Target, ribosomal silencing factor RsfS from Bacillota: MEDKKMQILIETILDKKGEDLIYIDVSQNNPLARFFIITTVTSNRHALAIGQALKEACEINDIPIRNVEGKSSSEWVLVDANDYIIHIFTKEARIHYGLEKLWANYPIVKVN

Starting antibody Fv (HC, heavy chain; LC, light chain; each numbered sequentially): VH: EVQLVQSGPELKKPGASVKVSCKASGYTSTLDVYNWVRQAPGQGLEWMGWILPLIGTPTYADDFKGRFVFSLDTSVSTAYLQISSLKAEDTAVYYCERMLSSSNWGQGTLVTVSS VL: DIQVTQSPSSLSASVGDRVTITCITSTDIYSYLNWYQQKPGKVPKLLISGASILQPGVPSRFSGSGSGTDFTLTISSLQPEDVATYYCLQQYDSRYTFGQGTKVEIK

The two are predicted to dock like this:
Amino acid sequence: MEDKKMQILIETILDKKGEDLIYIDVSQNNPLARFFIITTVTSNRHALAIGQALKEACEINDIPIRNVEGKSSSEWVLVDANDYIIHIFTKEARIHYGLEKLWANYPIVKVN
Amino acid sequence: EVQLVQSGPELKKPGASVKVSCKASGYTSTLDVYNWVRQAPGQGLEWMGWILPLIGTPTYADDFKGRFVFSLDTSVSTAYLQISSLKAEDTAVYYCERMLSSSNWGQGTLVTVSS
Amino acid sequence: DIQVTQSPSSLSASVGDRVTITCITSTDIYSYLNWYQQKPGKVPKLLISGASILQPGVPSRFSGSGSGTDFTLTISSLQPEDVATYYCLQQYDSRYTFGQGTKVEIK
Repeated sequence: MEDKKMQILIETILDKKGEDLIYIDVSQNNPLARFFIITTVTSNRHALAIGQALKEACEINDIPIRNVEGKSSSEWVLVDANDYIIHIFTKEARIHYGLEKLWANYPIVKVN
Repeated sequence: EVQLVQSGPELKKPGASVKVSCKASGYTSTLDVYNWVRQAPGQGLEWMGWILPLIGTPTYADDFKGRFVFSLDTSVSTAYLQISSLKAEDTAVYYCERMLSSSNWGQGTLVTVSS
Repeated sequence: DIQVTQSPSSLSASVGDRVTITCITSTDIYSYLNWYQQKPGKVPKLLISGASILQPGVPSRFSGSGSGTDFTLTISSLQPEDVATYYCLQQYDSRYTFGQGTKVEIK
């Protein structure tokens, strides 16, 4: 069940050409989420497109989704899918914010 | 809790092919990778690459692009390493490893390539 | 490619000695570094993940430290069963790199 939801989210991002895609198992000491998913996009519009594709995939597949944050011109889009927190960055924003260094001590999987 | 059992030793001639298996039992997950690691006799460890069961896509280290192919049979929780056009320098122990929640190593498979 | 330089390549020490092994990386890898132990004739075993997280069942005399480019494995009081080769592994990018290993022996 959980593997199937993760597979859907990851395949949606890959289908929309998300790059440098990773996920981090944060469940060990995080009561709010099980996985952080991080990917790089080429533009703010690309980030929004992935965010929208994720929203649609979640709706079709009955994956709970609380929120999609980020403006249409945002370099950082966040999709809160309950147990799965998805961060979509332009390359420059990903380097600047360095979000994944906060979780360097957690298990990490590189998809692409 | 995960146990990884690899196929037995292989003796091959140059130019042949070999397929090493790595069967996972106990707790298993498609969210964890199978890493492949090589150790030539008397040498250090070399990371070869990995394959993720979730999507079936392999990643290879640069020195292992070409003759080395990772594959999966998820129905039996087994990963495979295939080496084609074997060379004497392929003589080594080949390990599989899974690491998401804890690090678990197979026992290693000795492949000997000798004319 | 991220280069990993491990030192020393070998060392001999007495039981009870403090032993320090270092790995230096060519670029900032934050804390994405693991330490492994391989005893003679045995499979490798993960000791430390994320530069400093001691794995279950690993004796407390083992510790890891560092971040960025400079990393250290310390054995506070060397025991006879610690005779092994130790490896670091960077896992920051998709092309993971082992250090060349440090062989530890008892005098």

All structures and binding changes described here are computed by a prediction model; none is measured in a laboratory.

Trial 1: three LC tyrosines

What happens with LC p.Tyr32Ile + p.Tyr92Glu + p.Tyr96Trp? In the starting design, the first incumbent, the Tyr32 side chain hydrogen-bonds to the backbone of target Glu100 and packs against Ala104 and Ile108. Tyr92 bonds to target Lys110 through its own backbone, and Tyr96 packs on Lys110.

Result: Predicted affinity is lower, so the incumbent stays. The model places none of the new side chains reliably. Losing the aromatic ring at LC 32 may contribute, but the three changes cannot be separated.

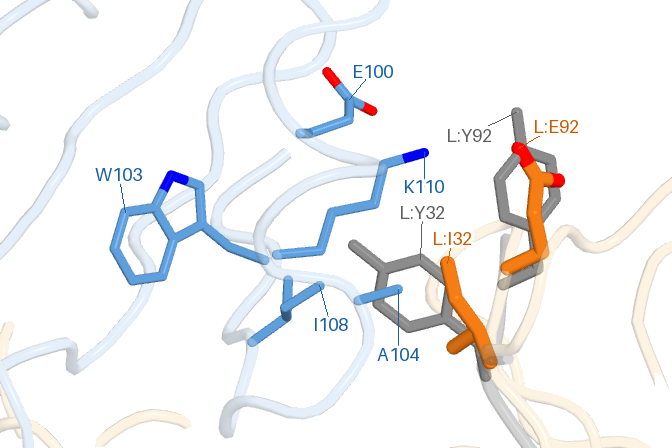
LC p.Tyr32Ile and p.Tyr92Glu near target Glu100, Ala104, Ile108 and Lys110 (blue), with old side chains gray and new ones orange. Throughout, dashed lines are the polar contacts of just the one model drawn; only those that persist from model to model count as bonds in the text.

Trial 2: four LC positions

Can LC p.Tyr30Gln + p.Ser31Leu + p.Tyr32Leu + p.Ser94Glu improve the same incumbent? Tyr30 packs on target Lys101, and Tyr32 has the contacts described above. Ser31 and Ser94 only graze Ala104 and Lys110.

Result: Predicted affinity is again lower, and the incumbent is kept. The new side chains have no dependable placement. Leucine, like isoleucine, lacks the aromatic ring of Tyr32, a possible factor. Glu94 could attract Lys110, so charge alone does not explain the loss.

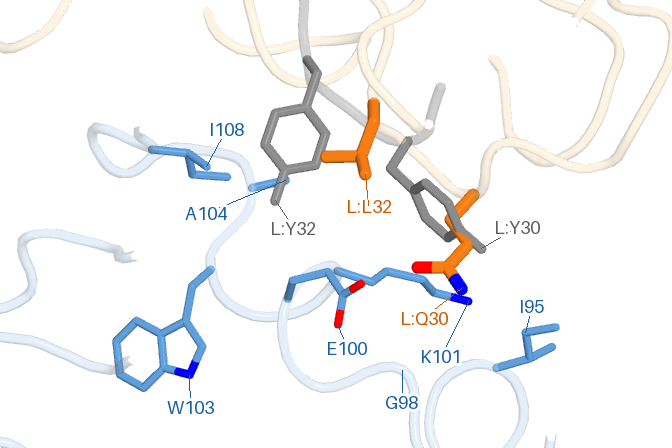
LC p.Tyr32Leu and p.Tyr30Gln near target Glu100, Lys101, Ala104 and Ile108.

Trial 3: three HC positions and LC 94

What do HC p.Asp32Tyr + p.Met99His + p.Ser102Ile + LC p.Ser94Val do? The three HC residues have no steady target contact, while LC Ser94 grazes Lys110.

Result: Predicted affinity is higher, and this design becomes the incumbent. HC Tyr32 hydrogen-bonds to target Asp25 and packs on Val109; LC Val94 packs on Lys110 and Asn112. HC Thr30 gains a backbone bond to Asp3, although HC Leu100 and LC Tyr96 lose their packing. Replacing a negative residue near Asp25 probably helps, but His99 and Ile102 still touch nothing steadily.

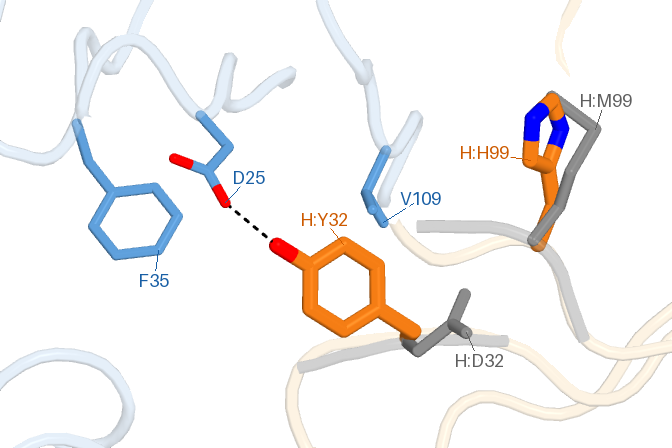
HC p.Asp32Tyr and p.Met99His near target Asp25, Phe35 and Val109.

Trial 4: HC 33 and 57

Does HC p.Val33Pro + p.Thr57Lys strengthen the incumbent? Val33 grazes target Val109; Thr57 has no steady contact.

Result: Yes, predicted affinity is higher, and both changes carry forward. Pro33 now packs on Val109, a reasonable apolar match, while Lys57 remains without a steady partner. The packing suggests a role for proline but does not prove it.

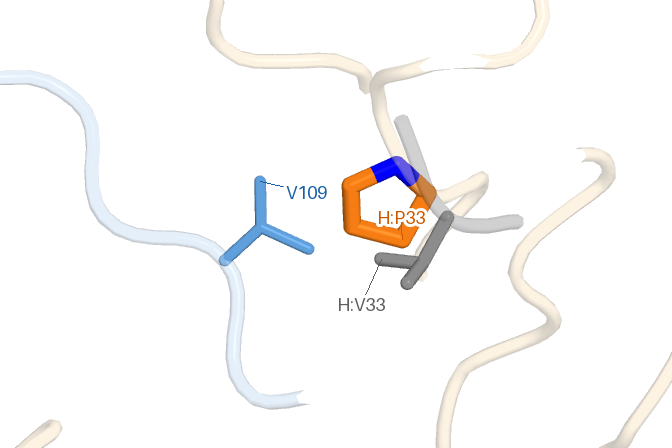
HC p.Val33Pro beside target Val109.

Trial 5: three HC positions and LC 92

How does the incumbent respond to HC p.Leu31Ile + p.Pro33Leu + p.Leu54Arg + LC p.Tyr92Trp? HC Leu31 packs on target Asp3, Met6 and Phe35, with a backbone bond to Tyr23. Pro33 packs on Val109, and Leu54 on Gln7, Ile10 and Tyr23. LC Tyr92 keeps its backbone bond to Lys110.

Result: Predicted affinity is far lower; the incumbent survives. No new side chain is placed with confidence. A charged arginine probably suits the largely apolar surroundings of Leu54 poorly, though the other changes may share the blame.

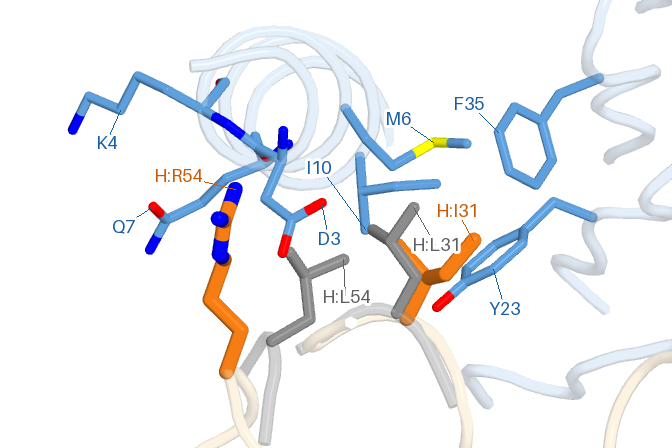
HC p.Leu54Arg and p.Leu31Ile, laid onto the earlier design's pose, near target Asp3, Met6, Gln7, Ile10, Tyr23 and Phe35.

Trial 6: HC 29 and LC 31

What follows from HC p.Ser29Asn + LC p.Ser31Ile? Each serine makes only marginal contact, HC Ser29 with target Asp3 and LC Ser31 with Ala104.

Result: Predicted affinity is higher, giving a new incumbent. LC Ile31 packs on Ala104, plausibly because it offers more apolar surface, while HC Asn29 still only grazes Asp3. LC Tyr32 loses its bond to the Glu100 backbone, so that bond is not essential to a better prediction.

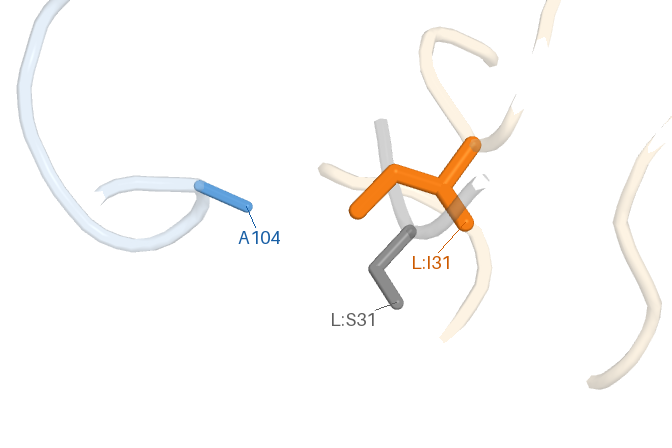
LC p.Ser31Ile beside target Ala104.

Trial 7: smaller side chains

Can HC p.Thr30Ser + p.Pro33Ser + p.Leu54Ala + LC p.Ile53Val hold the interface? HC Thr30 bonds to target Asp3 through both backbone and side chain. Pro33 packs on Val109. Leu54 packs on Met6, Gln7, Ile10 and Tyr23, with a backbone bond to Gln7. LC Ile53 packs on Asn105.

Result: Predicted affinity is far lower, and the incumbent remains. The replacements lack a reliable pose. Alanine offers much less apolar surface than Leu54, a likely but unisolated cause.

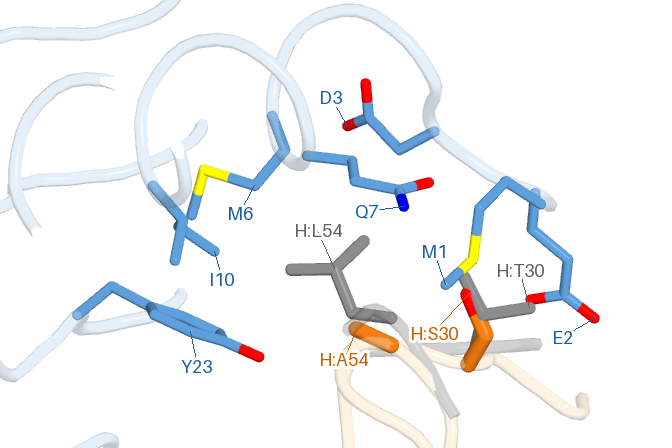
HC p.Leu54Ala and p.Thr30Ser near target Asp3, Met6, Gln7, Ile10 and Tyr23.

Trial 8: HC 33 and 52, LC 53 and 92

Are HC p.Pro33Val + p.Leu52Ala + LC p.Ile53Phe + p.Tyr92Phe tolerated? HC Pro33 and Leu52 both pack on target Val109. LC Ile53 packs on Asn105, and LC Tyr92 makes a backbone bond to Lys110.

Result: Predicted affinity drops far lower, leaving the incumbent in place. The new contacts cannot be read with confidence. Shrinking Leu52 to alanine may weaken the apolar contact with Val109, but no single change can be blamed.

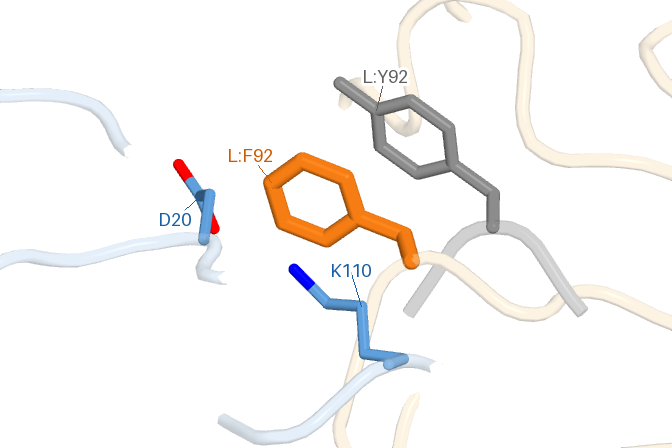
LC p.Tyr92Phe near target Asp20 and Lys110.

Trial 9: HC 32 and 101, LC 93

What if the incumbent takes HC p.Tyr32Pro + p.Ser101Arg + LC p.Asp93Asn? HC Tyr32 hydrogen-bonds to target Asp25 and packs on Pro107 and Val109. HC Ser101 grazes Pro107, and LC Asp93 grazes Lys110.

Result: Far lower predicted affinity; the incumbent is unchanged. No new side chain has a trustworthy position. Proline has neither the hydroxyl nor the aromatic ring of Tyr32, which may explain part of the loss.

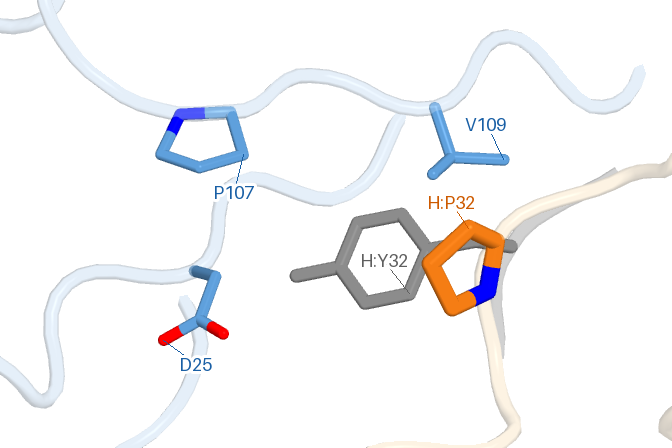
HC p.Tyr32Pro, laid onto the earlier design's pose, near target Asp25, Pro107 and Val109.

Trial 10: four HC positions

Can other hydrophobic or aromatic residues serve in HC p.Leu31Ile + p.Pro33Ile + p.Trp50Phe + p.Ile55Tyr? Leu31 packs on target Asp3, Met6 and Phe35 and bonds to Tyr23 through its backbone. Pro33 packs on Val109, Trp50 on Val111 and Ile55 on Leu14.

Result: Predicted affinity is far lower, and the incumbent stands. With no confident new placements, the contacts do not explain which change matters. Broadly apolar character alone seems insufficient here.

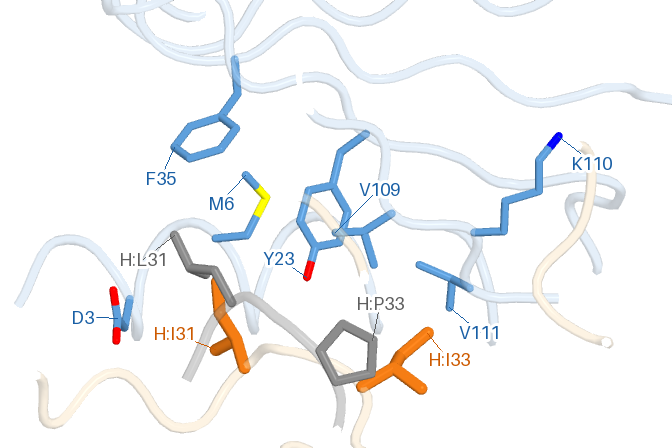
HC p.Leu31Ile and p.Pro33Ile, laid onto the earlier design's pose, near target Asp3, Met6, Tyr23, Phe35 and Val109.

Trial 11: HC 30 and 54, LC 53 and 91

What is the effect of HC p.Thr30Lys + p.Leu54Ile + LC p.Ile53Asn + p.Gln91Glu? HC Thr30 holds target Asp3 with two hydrogen bonds; Leu54 has the packing and backbone bond seen in Trial 7. LC Ile53 packs on Asn105, and Gln91 grazes Lys110.

Result: Predicted affinity is far lower, so nothing carries forward. The new poses are unreliable. Lys30 and Glu91 could each attract an oppositely charged target residue, so simple charge pairing does not account for the result.

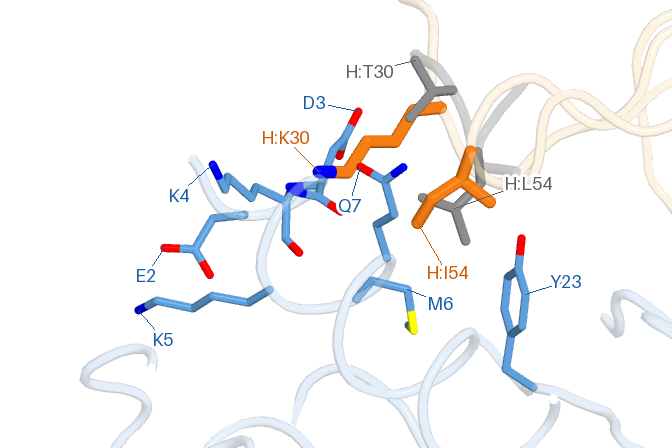
HC p.Leu54Ile and p.Thr30Lys, laid onto the earlier design's pose, near target Asp3, Met6, Gln7 and Tyr23.

Trial 12: HC 54, LC 53 and 93

Does HC p.Leu54Val + LC p.Ile53Ser + p.Asp93Ser preserve binding? Again, HC Leu54 packs on target Met6, Gln7, Ile10 and Tyr23 and bonds to Gln7 through its backbone. LC Ile53 packs on Asn105; Asp93 grazes Lys110.

Result: Predicted affinity is far lower; the incumbent stays. This time the contacts are visible: HC Val54 keeps only its packing on Gln7. LC Ser53 packs on and hydrogen-bonds to Asn105, Ser93 still grazes Lys110, and HC Leu31 gains packing on Tyr23. Valine's smaller side chain probably fills the Leu54 site less well.

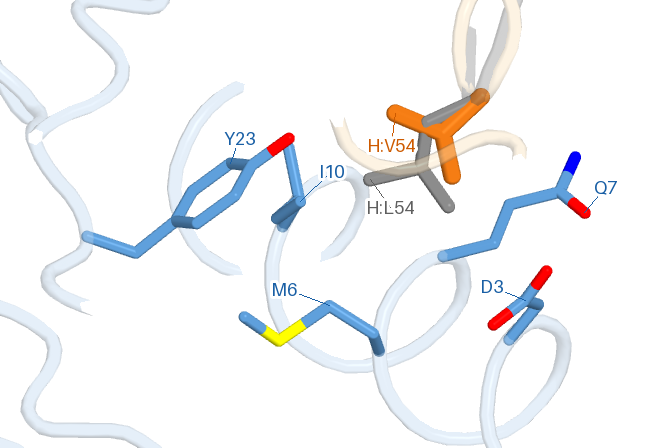
HC p.Leu54Val near target Asp3, Met6, Gln7, Ile10 and Tyr23.

Trial 13: HC 29 and 58, LC 53

What does HC p.Asn29Ser + p.Pro58Thr + LC p.Ile53Thr change? HC Asn29 grazes target Asp3, Pro58 has no steady contact, and LC Ile53 packs on Asn105.

Result: Predicted affinity is higher, and the trio enters the incumbent. LC Thr53 merely grazes Asn105; HC Ser29 still grazes Asp3, and Thr58 touches nothing steadily. Elsewhere, HC Ile55 packs on Ile10 and Glu11 and Lys57 on Val111, while Leu54 loses its backbone bond to Gln7. How the changes produce these distant gains is unclear.

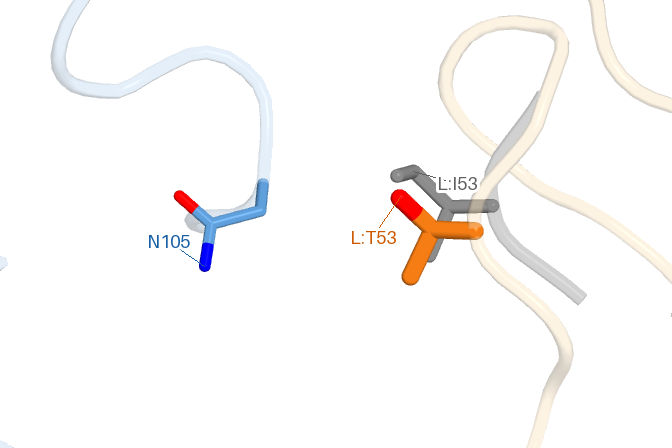
LC p.Ile53Thr beside target Asn105.

Trial 14: HC 32 and 99, LC 53 and 94

Can the incumbent absorb HC p.Tyr32Glu + p.His99Thr + LC p.Thr53Ile + p.Val94Ser? HC Tyr32 hydrogen-bonds to target Asp25 and packs on Val109; the His99 side chain bonds to the Ile108 backbone. LC Thr53 grazes Asn105, and Val94 packs on Lys110 and Asn112.

Result: Predicted affinity is lower, and the incumbent holds. HC Glu32 and Thr99 lose steady contact, and LC Ser94 only grazes its former partners. LC Ile53 regains packing on Asn105; HC Leu31 trades packing on Asp3 for Tyr23, and Leu100 packs on Pro107. Repulsion between Glu32 and Asp25 is a plausible contributor.

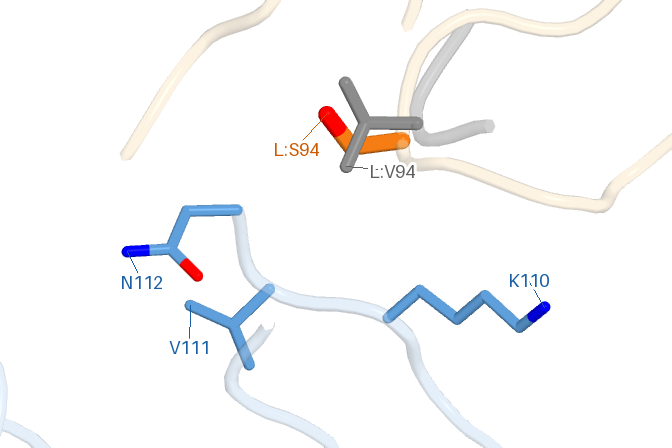
LC p.Val94Ser near target Lys110, Val111 and Asn112.

Trial 15: HC 102, LC 91 and 94

How does HC p.Ile102Leu + LC p.Gln91Tyr + p.Val94Ile perform? HC Ile102 has no steady target contact, LC Gln91 grazes Lys110, and LC Val94 packs on Lys110 and Asn112.

Result: Predicted affinity is higher, making this the incumbent. HC Leu102 and its neighbor Ser101 now pack on target Pro107. LC Ile94 keeps both partners, and Tyr91 grazes Ile108 instead of Lys110. LC Tyr92 loses its backbone bond to Lys110. Added apolar contact at Pro107 may outweigh that loss.

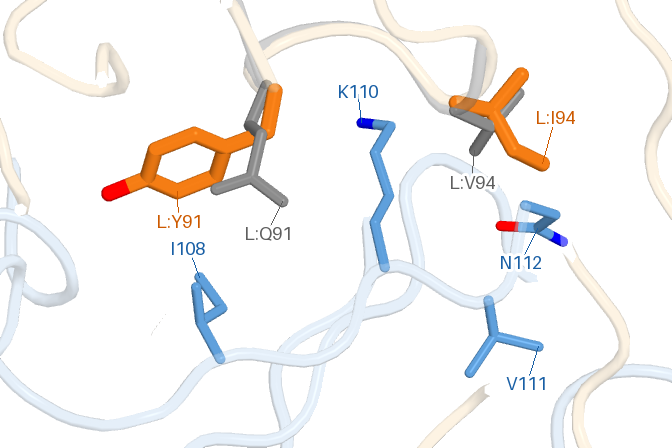
LC p.Val94Ile and p.Gln91Tyr near target Ile108, Lys110, Val111 and Asn112.

Trial 16: HC 57, LC 92 and 94

Does HC p.Lys57Tyr + LC p.Tyr92Arg + p.Ile94Leu add anything? HC Lys57 grazes target Val111, LC Tyr92 grazes Lys110, and LC Ile94 packs on Lys110 and Asn112.

Result: Predicted affinity is lower; the incumbent remains. HC Tyr57 actually gains packing on Leu14 and Val111, and LC Leu94 keeps both partners. But LC Arg92 has no steady contact, and HC Ile55 loses Glu11. Placing positive Arg92 near positive Lys110 may be unfavorable.

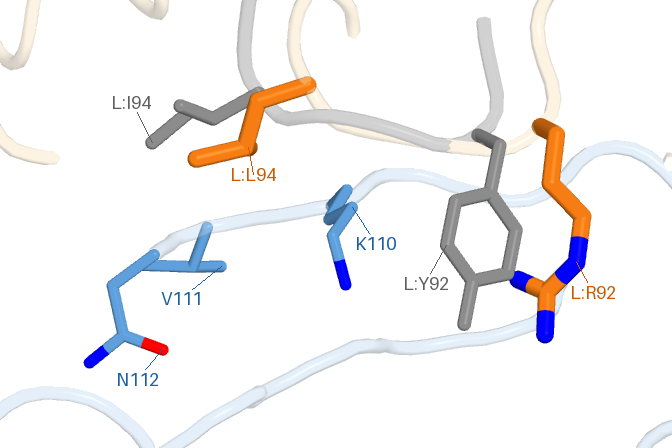
LC p.Ile94Leu and p.Tyr92Arg near target Lys110, Val111 and Asn112.

Trial 17: HC 29 and 32, LC 53

Are small trims acceptable in HC p.Ser29Gly + p.Tyr32Phe + LC p.Thr53Ser? HC Ser29 grazes target Asp3, Tyr32 hydrogen-bonds to Asp25 and packs on Val109, and LC Thr53 hydrogen-bonds to Asn105.

Result: Predicted affinity is far lower, and the incumbent is retained. The binder's pose shifts: HC Phe32 only grazes Glu11, while HC Gly29 and LC Ser53 have no steady contact. HC Ile55 loses Ile10, and His99 loses Pro107 and the Ile108 backbone. Phenylalanine lacks the hydroxyl needed to replace Tyr32's bond to Asp25, a likely part of the loss.

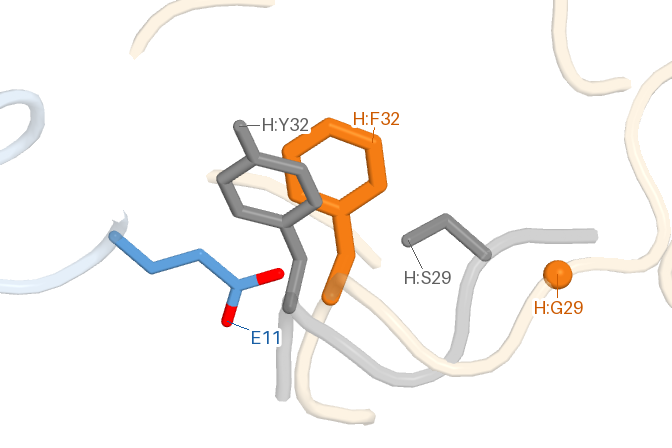
HC p.Tyr32Phe and p.Ser29Gly near target Glu11, with the old binder laid onto the new pose.

Which design leads overall?

The design from Trial 15 is the overall best, with far higher predicted affinity than the start: VH: EVQLVQSGPELKKPGASVKVSCKASGYTSTLYPYNWVRQAPGQGLEWMGWILPLIGKTTYADDFKGRFVFSLDTSVSTAYLQISSLKAEDTAVYYCERHLSLSNWGQGTLVTVSS VL: DIQVTQSPSSLSASVGDRVTITCITSTDIYIYLNWYQQKPGKVPKLLISGASTLQPGVPSRFSGSGSGTDFTLTISSLQPEDVATYYCLQYYDIRYTFGQGTKVEIK

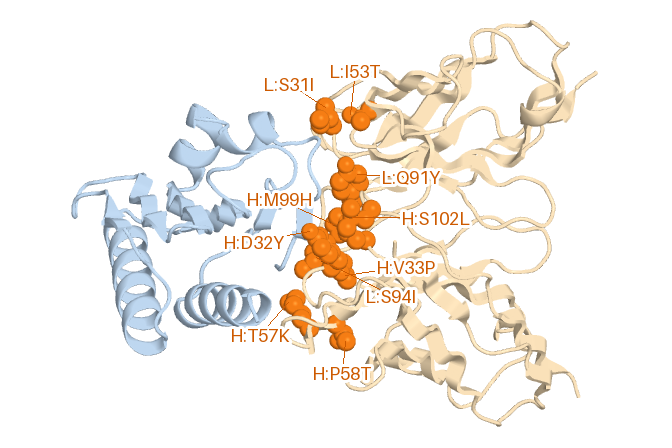
The whole final complex, target pale blue and binder pale orange, with side chains that differ from the start as orange spheres.

What does this target want from a binder?

The predictions favor HC Leu54 against the target's Met6, Gln7, Ile10 and Tyr23: arginine, alanine, isoleucine and valine all appear in far weaker designs, though always alongside other changes. Nearby, they favor keeping HC Leu31 and a hydrogen-bonding Thr30 at Asp3. HC Tyr32 suits Asp25 and Val109 by combining a hydroxyl with an aromatic ring; a negative side chain there is best avoided. HC Pro33 and Leu52 supply apolar contact to Val109.

At the other edge, HC His99 reaches the Ile108 backbone, while Ser101 and Leu102 meet Pro107. On LC, Ile31 and Tyr32 cover Ala104, with Tyr32 also reaching Ile108. Valine or isoleucine at LC 94 fits Lys110 and Asn112; serine keeps less contact. LC Thr53 can bond to Asn105, but the evidence at that position is mixed. Extra positive charge near Lys110 looks risky. Since the changes come in groups, these remain preferences to test singly, not settled rules.